A tryptophan in a surface loop marks this site on a putative signal-transduction protein with CBS domains from Terriglobia. The site also takes in helices and loops that mix hydrophobic and acidic side chains.

Target sequence: MKCKQAMTPDPVCCIPTDTVSNVAKRMKTEDVGSLPVCESRTSRKLVGIITDRDLAIKVVADSRDPNKVTTGDVMTWNPMTCHPDDDLDIAVHSMQSEQVRRIPIVNDAGVLVGIISQADIALRGSRPERTGEMVEDISRHSHAGVF

Starting design, a 94-residue helical minibinder: DRRDRRRLRFILKLIRHYRRVYRRYRKQARHWKDVFEKFREKYPNSENFDESQAYEYHIYYKQWRNSRRQAIKYYRKYLYFRKLYERYKRRHHH

This is the structural model for those sequences.
């Protein structure tokens, strides 16, 4: 099964200039813990992702004004993504490895075309292989310079 | 056996995936490096930055640094799975 068959197409996104107050409201109305961030609503080129954890840690914990702080100030830039033609098991692996509940799906032009959640995986009935058992989470290993 | 062949095929998918992701971040890192260097050429004295120039400097530098860090991260994952593939293949003699 391909990512394009399992994904939620055309997901709601925000833009870097949106205030975090408006982003929090959108998360509430969409009942999601994260939103993809696009360069603009018309281009829909993915530039980031913002999570409820970003809001709690980078805004609330620092007593910042949510009506003045923008999405671009606190979002994760250039997040990990999958391609619509990737096998679904690659998206499942990537979500486990990156410890994320949702992963954006972008085409070759970098345009946001979908999002996969754990609920999407469960609904489609394809169980992840035990490949996650074979591959350890690399995020625990220190980075070594390759440049 | 059949389980071993399936595991090897999935590891190969991961190698291809992380190579593609690495190449994407490498391209982004080169782009933001060029943007940052052109900005520095245009405004060579950072002590004289106005608020707009200071903001642009910070964003361009941050984008370059983040893209470079991501490229390194996914290159290491690519290498890890290449080594894992070779070790697994030797143990199972396919």
């Amino acid at each position: 099964m391909k990512c394009k068959q399992a994904m939620t197409p055309d997901p709601v996104c925000c833009i870097p200039t949106d205030t975090v107050s408006n982003v929090a409201k959108r998360m509430k109305t969409e009942d999601v813990g994260s939103l993809p961030v696009c360069e603009s609503r018309t281009s829909r080129k993915l530039v980031g992702i913002i999570t409820d954890r970003d809001l709690a840690i980078k805004v609330v914990a620092d007593s910042r004004d949510p009506n003045k702080v923008t999405t671009g100030d606190v979002m994760t830039w250039n997040p990990m993504t999958c391609h619509p033609d990737d096998d679904l098991d690659i998206a499942v692996h990537s979500m486990q490895s990156e410890q994320v509940r949702r992963i954006p799906i972008v085409n070759d032009a970098g345009v946001l075309v979908g999002i996969i959640s754990q609920a999407d995986i469960a609904l489609r009935g394809s169980r992840p292989e035990r490949t996650g058992e074979m591959v350890e989470d690399i995020s625990r290993h220190s980075h070594a310079g390759v440049f | 056996d059949r389980r071993d062949r399936r595991r090897l095929r999935f590891i190969l998918k991961l190698i291809r995936h992380y190579r593609r992701v690495y190449r994407r971040y490498r391209k982004q890192a080169r782009h933001w490096k060029d943007v940052f260097e052109k900005f520095r050429e245009k405004y060579p004295n950072s002590e004289n930055f106005d608020e707009s120039q200071a903001y642009e400097y910070h964003i361009y530098y941050k984008q370059w640094r983040n893209s470079r860090r991501q490229a390194i991260k996914y290159y290491r994952k690519y290498l890890y799975f290449r080594k894992l593939y070779e070790r697994y293949k030797r143990r199972h003699h396919h």

All structures and binding outcomes described here are computed rather than measured. Target residues are always labelled as such; all others belong to the binder.

## Variant 1: F10V and Y18R

Together, F10V and Y18R are expected to reduce affinity sharply. In the starting design's first helix, F10 rests against target D89 and T131, while Y18 contacts and hydrogen-bonds to target H93. The variant has no reliably modelled pose, suggesting that at least one of these rings matters.

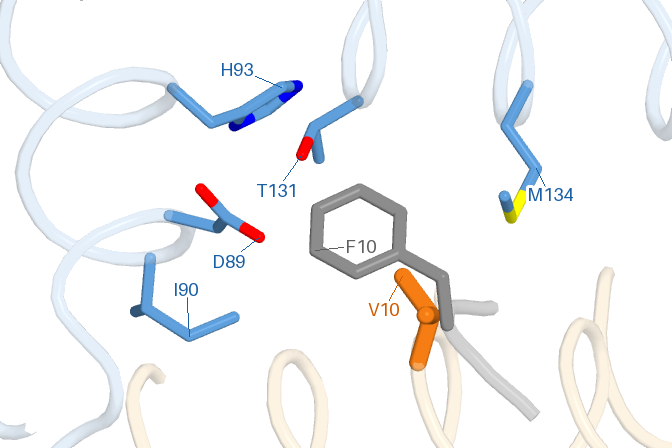
F10V near target D89, I90, H93, T131 and M134, with the old side chain gray, the new one orange and target residues blue. In every panel, a dashed line is a polar contact in that particular model; only those that persist from model to model count as bonds in the text.

## Variant 2: Y75H and K77R

With Y75H and K77R, predicted affinity increases, and both edits are kept. In the second helix, R77 retains the lysine's hydrogen bond to target S97 and salt bridge to target E98, and also reaches target F147. Position 75 makes no lasting contact, so arginine's broader tip is the likelier cause, though it is not tested alone.

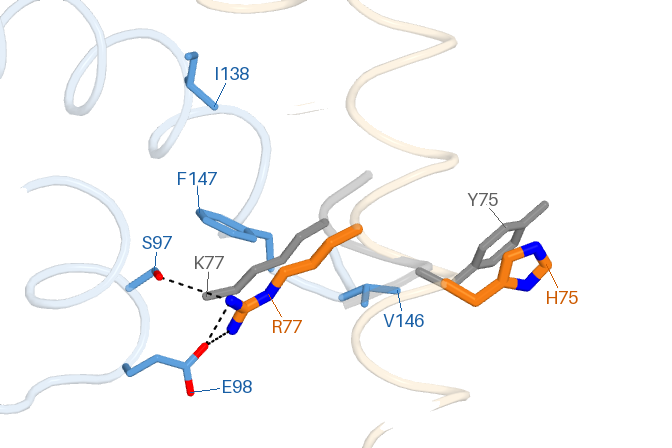
K77R and Y75H, shown with target S97, E98 and F147.

## Variant 3: H17N and V21A

Computed binding goes down steeply with H17N and V21A. In the first helix, H17 lies against target I90 and hydrogen-bonds to target S94, while V21 touches target M80. The smaller replacements may leave this patch underfilled, but the variant cannot be placed with confidence.

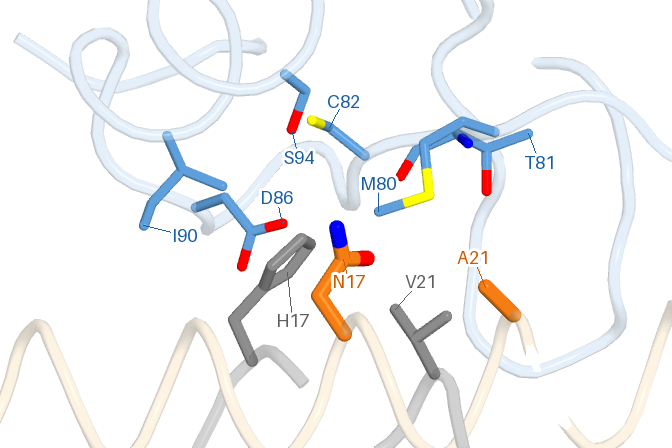
H17N and V21A beside target M80, I90 and S94.

## Variant 4: Y25F and Y88F

Y25F with Y88F is predicted to be tolerated, with no clear gain, and the pair is not kept. F25 still contacts target N78 but lacks the hydroxyl that bonds to the backbone of target N78 and P79, so those bonds appear dispensable. Position 88 has no stable target contact either way.

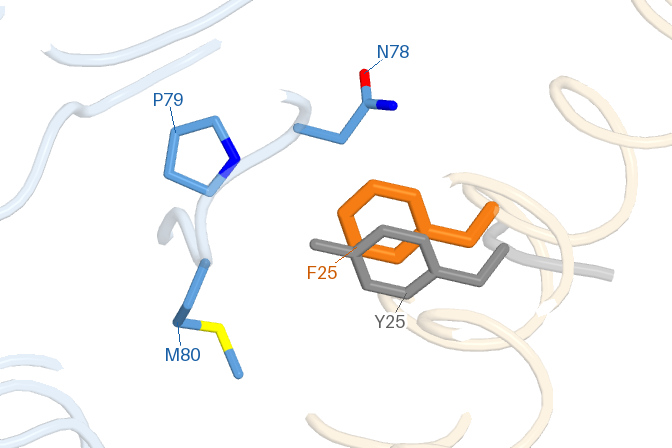
Y25F beside target N78, P79 and M80.

## Variant 5: Y18S and R24Q

Combining Y18S and R24Q is predicted to be severely damaging. The edits remove the ring that engages target H93 and the arginine that hydrogen-bonds to target T81, and no dependable pose emerges. As in variant 1, losing Y18 is a plausible cause, but a second edit confounds it.

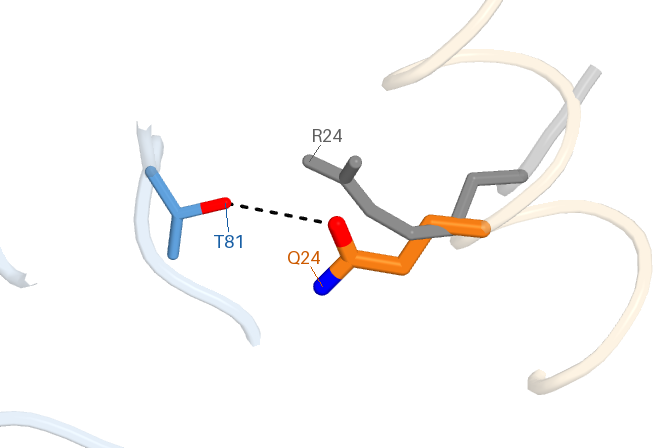
R24Q beside target T81.

## Variant 6: L84V

L84V leaves predicted affinity essentially unchanged and is not adopted. Late in the second helix, valine preserves leucine's contact with target I138 and adds target S142. Either aliphatic side chain seems adequate.

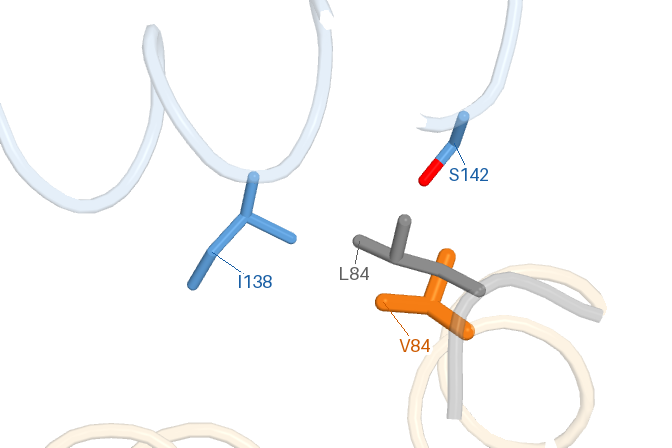
L84V beside target I138 and S142.

## Variant 7: K13V and S67M

Predicted affinity decreases with K13V and S67M. V13 still touches target I90 but gives up lysine's salt bridges to target D87 and D89, and H17 loses its bond to target S94. M67 sits more fully against target N78 than serine does, apparently without making up for these losses.

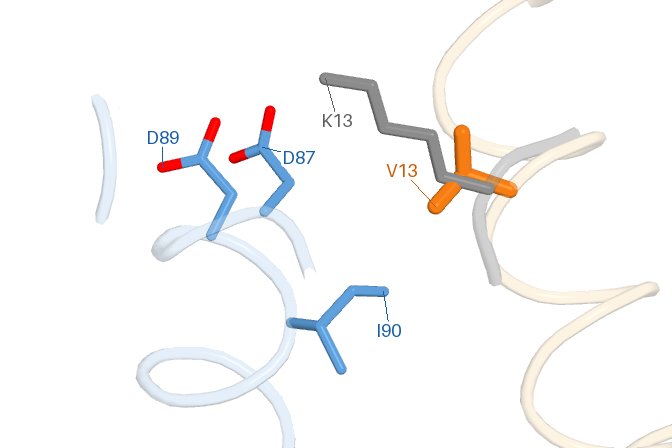
K13V beside target D87, D89 and I90.

## Variant 8: K13R and K73M

K13R and K73M together are expected to reduce affinity greatly. R13 keeps both salt bridges but loses lysine's packing against target D87 and I90. In the second helix, M73 forfeits a salt bridge to target E98 and only grazes target F147. Lost packing, lost charge or both could be responsible.

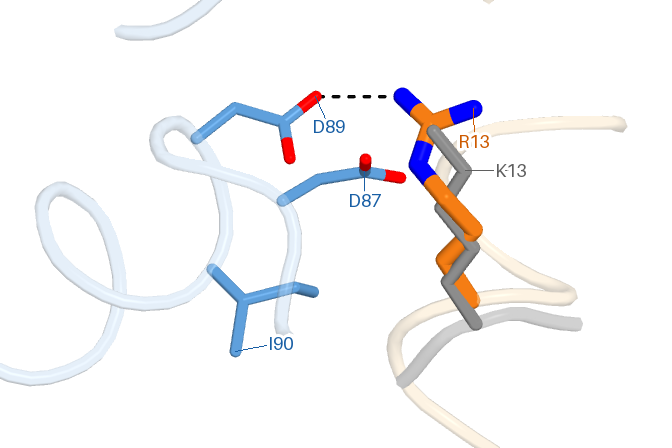
K13R beside target D87, D89 and I90.

## Variant 9: F10M and V21W

With F10M and V21W, computed binding goes down. M10 trades contact with target I138 for target I90, and W21 spreads from target M80 onto target P79 and T81. Meanwhile, Y25 loses contacts with that loop and K13 loses its bridge to target D89, so the new side chains may disturb their neighbours.

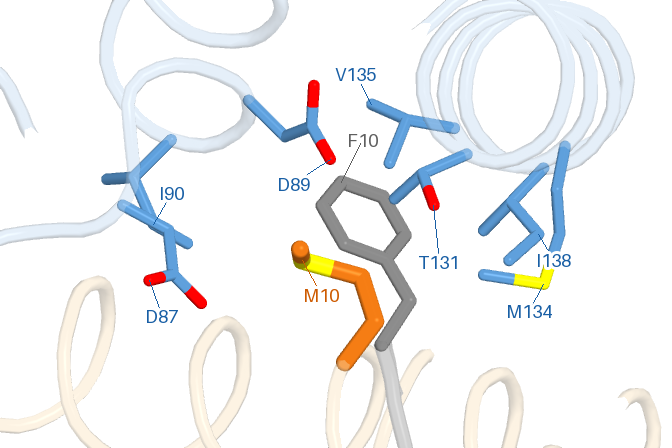
F10M among target D89, I90, M134, V135 and I138.

## Variant 10: F81M

F81M is predicted to be damaging. Both side chains reach target I138 and F147 from the second helix, so the direct contacts do not explain the decline. A rigid ring may fill this hydrophobic space better than a flexible chain.

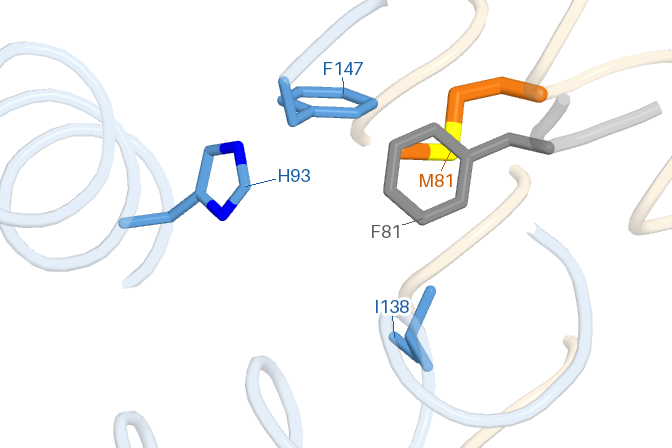
F81M near target H93, I138 and F147.

## Variant 11: Q63L and K73R

Q63L and K73R are expected to enhance affinity, and both are carried forward. In the second helix, L63 keeps glutamine's contact with target W77 and adds target V47, plausibly a better match for two hydrophobic partners. R73 preserves the salt bridge to target E98, although Y74 loses its contacts with that glutamate. Neither edit can be credited separately.

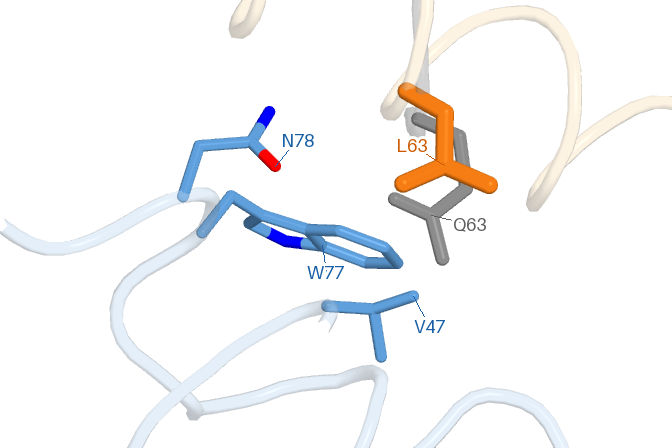
Q63L near target V47, W77 and N78, with the old binder laid onto the new pose.

## Variant 12: Y25F

With Y25F alone, computed binding goes up, making this the best design so far. The ring stays against target N78 without the backbone hydrogen bonds, and Y74 regains its bond to target E98. The neutral result in variant 4 includes Y88F and lacks L63 and R73, so the benefit may depend on context.

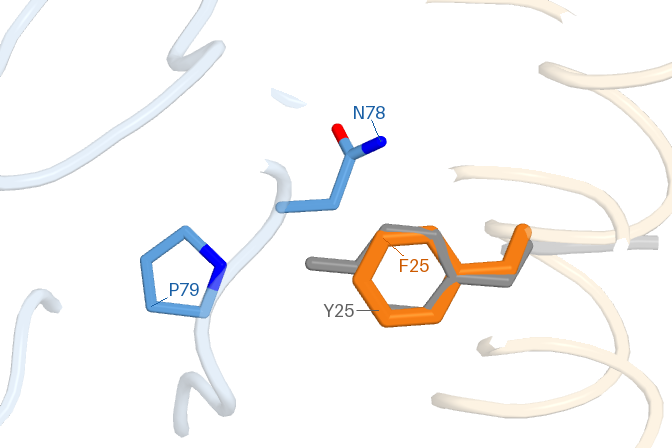
Y25F beside target N78 and P79.

## Variant 13: R7N and L14W

Predicted affinity decreases drastically with R7N and L14W. In the best design so far, R7 forms a salt bridge with target D137, and L14 nestles against target I90 and H93. Asparagine lacks the charge and tryptophan may be too bulky, but the modelled pose is too uncertain to tell.

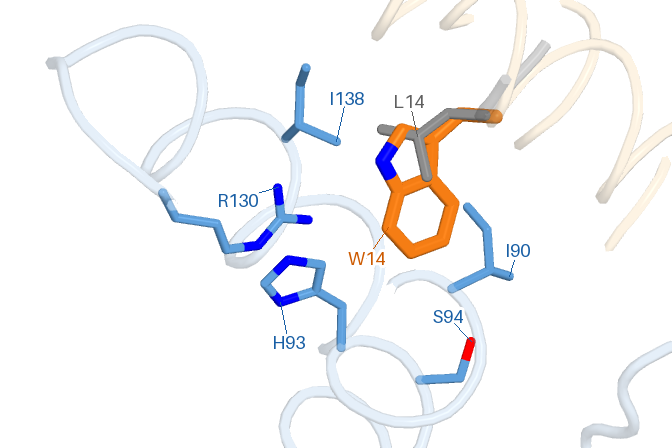
L14W near target I90, H93 and S94.

## Variant 14: R77L

R77L is expected to reduce affinity. Leucine still meets target F147 but loses the salt bridge to target E98 and the contact with target V146. Read alongside variant 2, this suggests that the position benefits from both positive charge and reach.

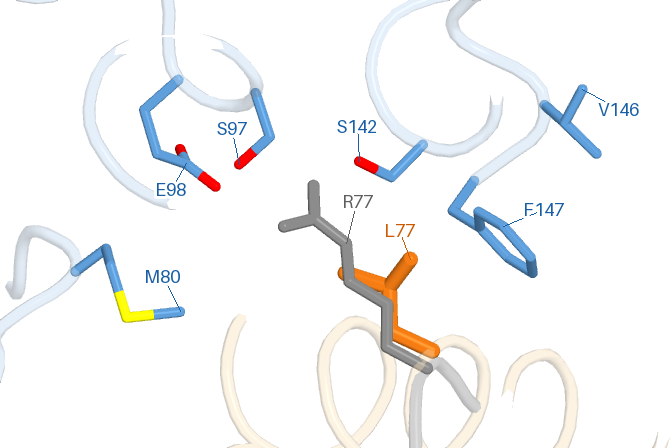
R77L near target E98, V146 and F147.

## Variant 15: R2Q and H58F

Computed binding holds steady with R2Q and H58F, and neither is kept. Position 2 makes no persistent contact before or after. Unlike the histidine, F58 settles against target G72 and W77, so added contact need not improve predicted binding.

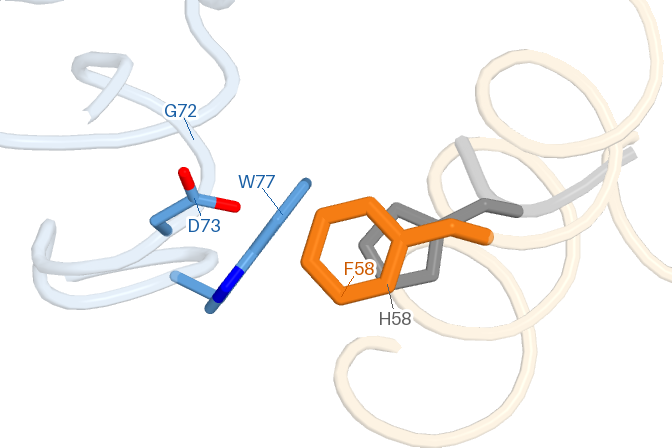
H58F near target G72, D73 and W77.

## Variant 16: R20Y and I59K

The pair R20Y and I59K is predicted to be highly damaging. R20 engages target H83 and forms a salt bridge with target D86, whereas Y20 offers only a hydrogen bond to target D108. K59 still lies against target W77 but brings charge to a hydrophobic contact. Either change could contribute.

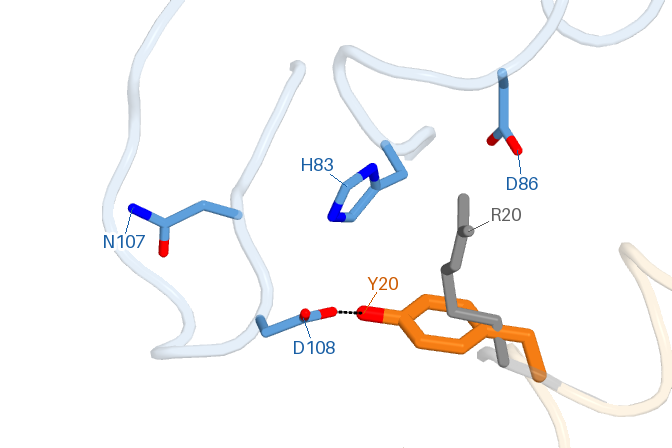
R20Y near target H83, D86 and D108.

## Variant 17: F10K and Y74F

With F10K and Y74F, predicted affinity decreases. F10 contacts target D89, I90, M134 and V135, but K10 keeps only target M134, as might be expected of a charge in a largely nonpolar patch. F74 stays on target M80 but cannot hydrogen-bond to target E98, which may also matter.

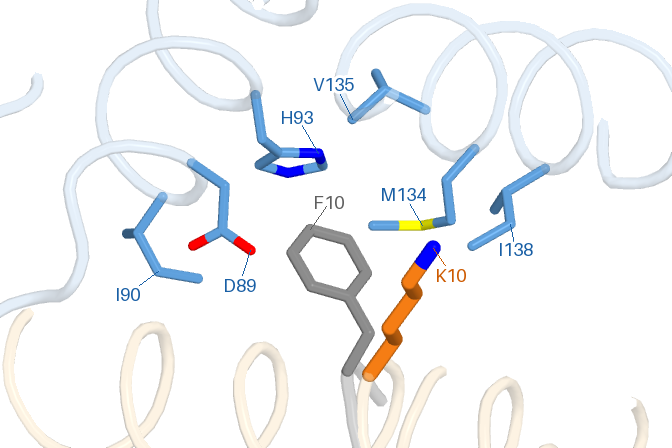
F10K among target D89, I90, M134 and V135.

## Final design

The best design overall is variant 12, which carries Y25F, Q63L, K73R, Y75H and K77R. Its interface is confidently modelled, and its predicted binding is far better than that of the starting design.

Final sequence: DRRDRRRLRFILKLIRHYRRVYRRFRKQARHWKDVFEKFREKYPNSENFDESQAYEYHIYYKLWRNSRRQAIRYHRRYLYFRKLYERYKRRHHH

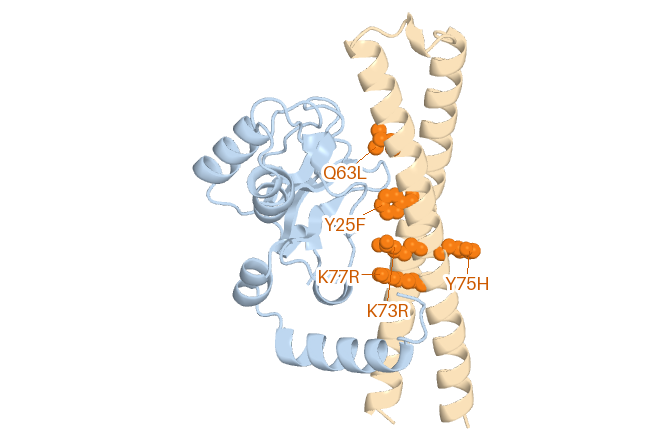
The final complex, with the target pale blue, the binder pale orange and side chains that differ from the start as orange spheres.

## What the target favors

Along the first helix, the predictions favor F10, L14, H17, Y18 and V21 covering target M80, I90, H93, M134 and V135, with phenylalanine at 25 against target N78. Along the second, they favor aliphatic residues at 59 and 63 on target W77, and an aromatic ring at 81 beside target F147. Position 84 accepts leucine or valine.

Positive side chains are favored opposite the target's acids: K13 at target D87 and D89, R20 at target D86, R7 at target D137, and R73 and R77 at target E98. The predictions argue against removing these charges, placing charge at 10 or 59, and markedly shrinking or enlarging the first helix's packing residues. Only positions 25, 77, 81 and 84 are tested singly, so the other preferences are inferences from paired edits.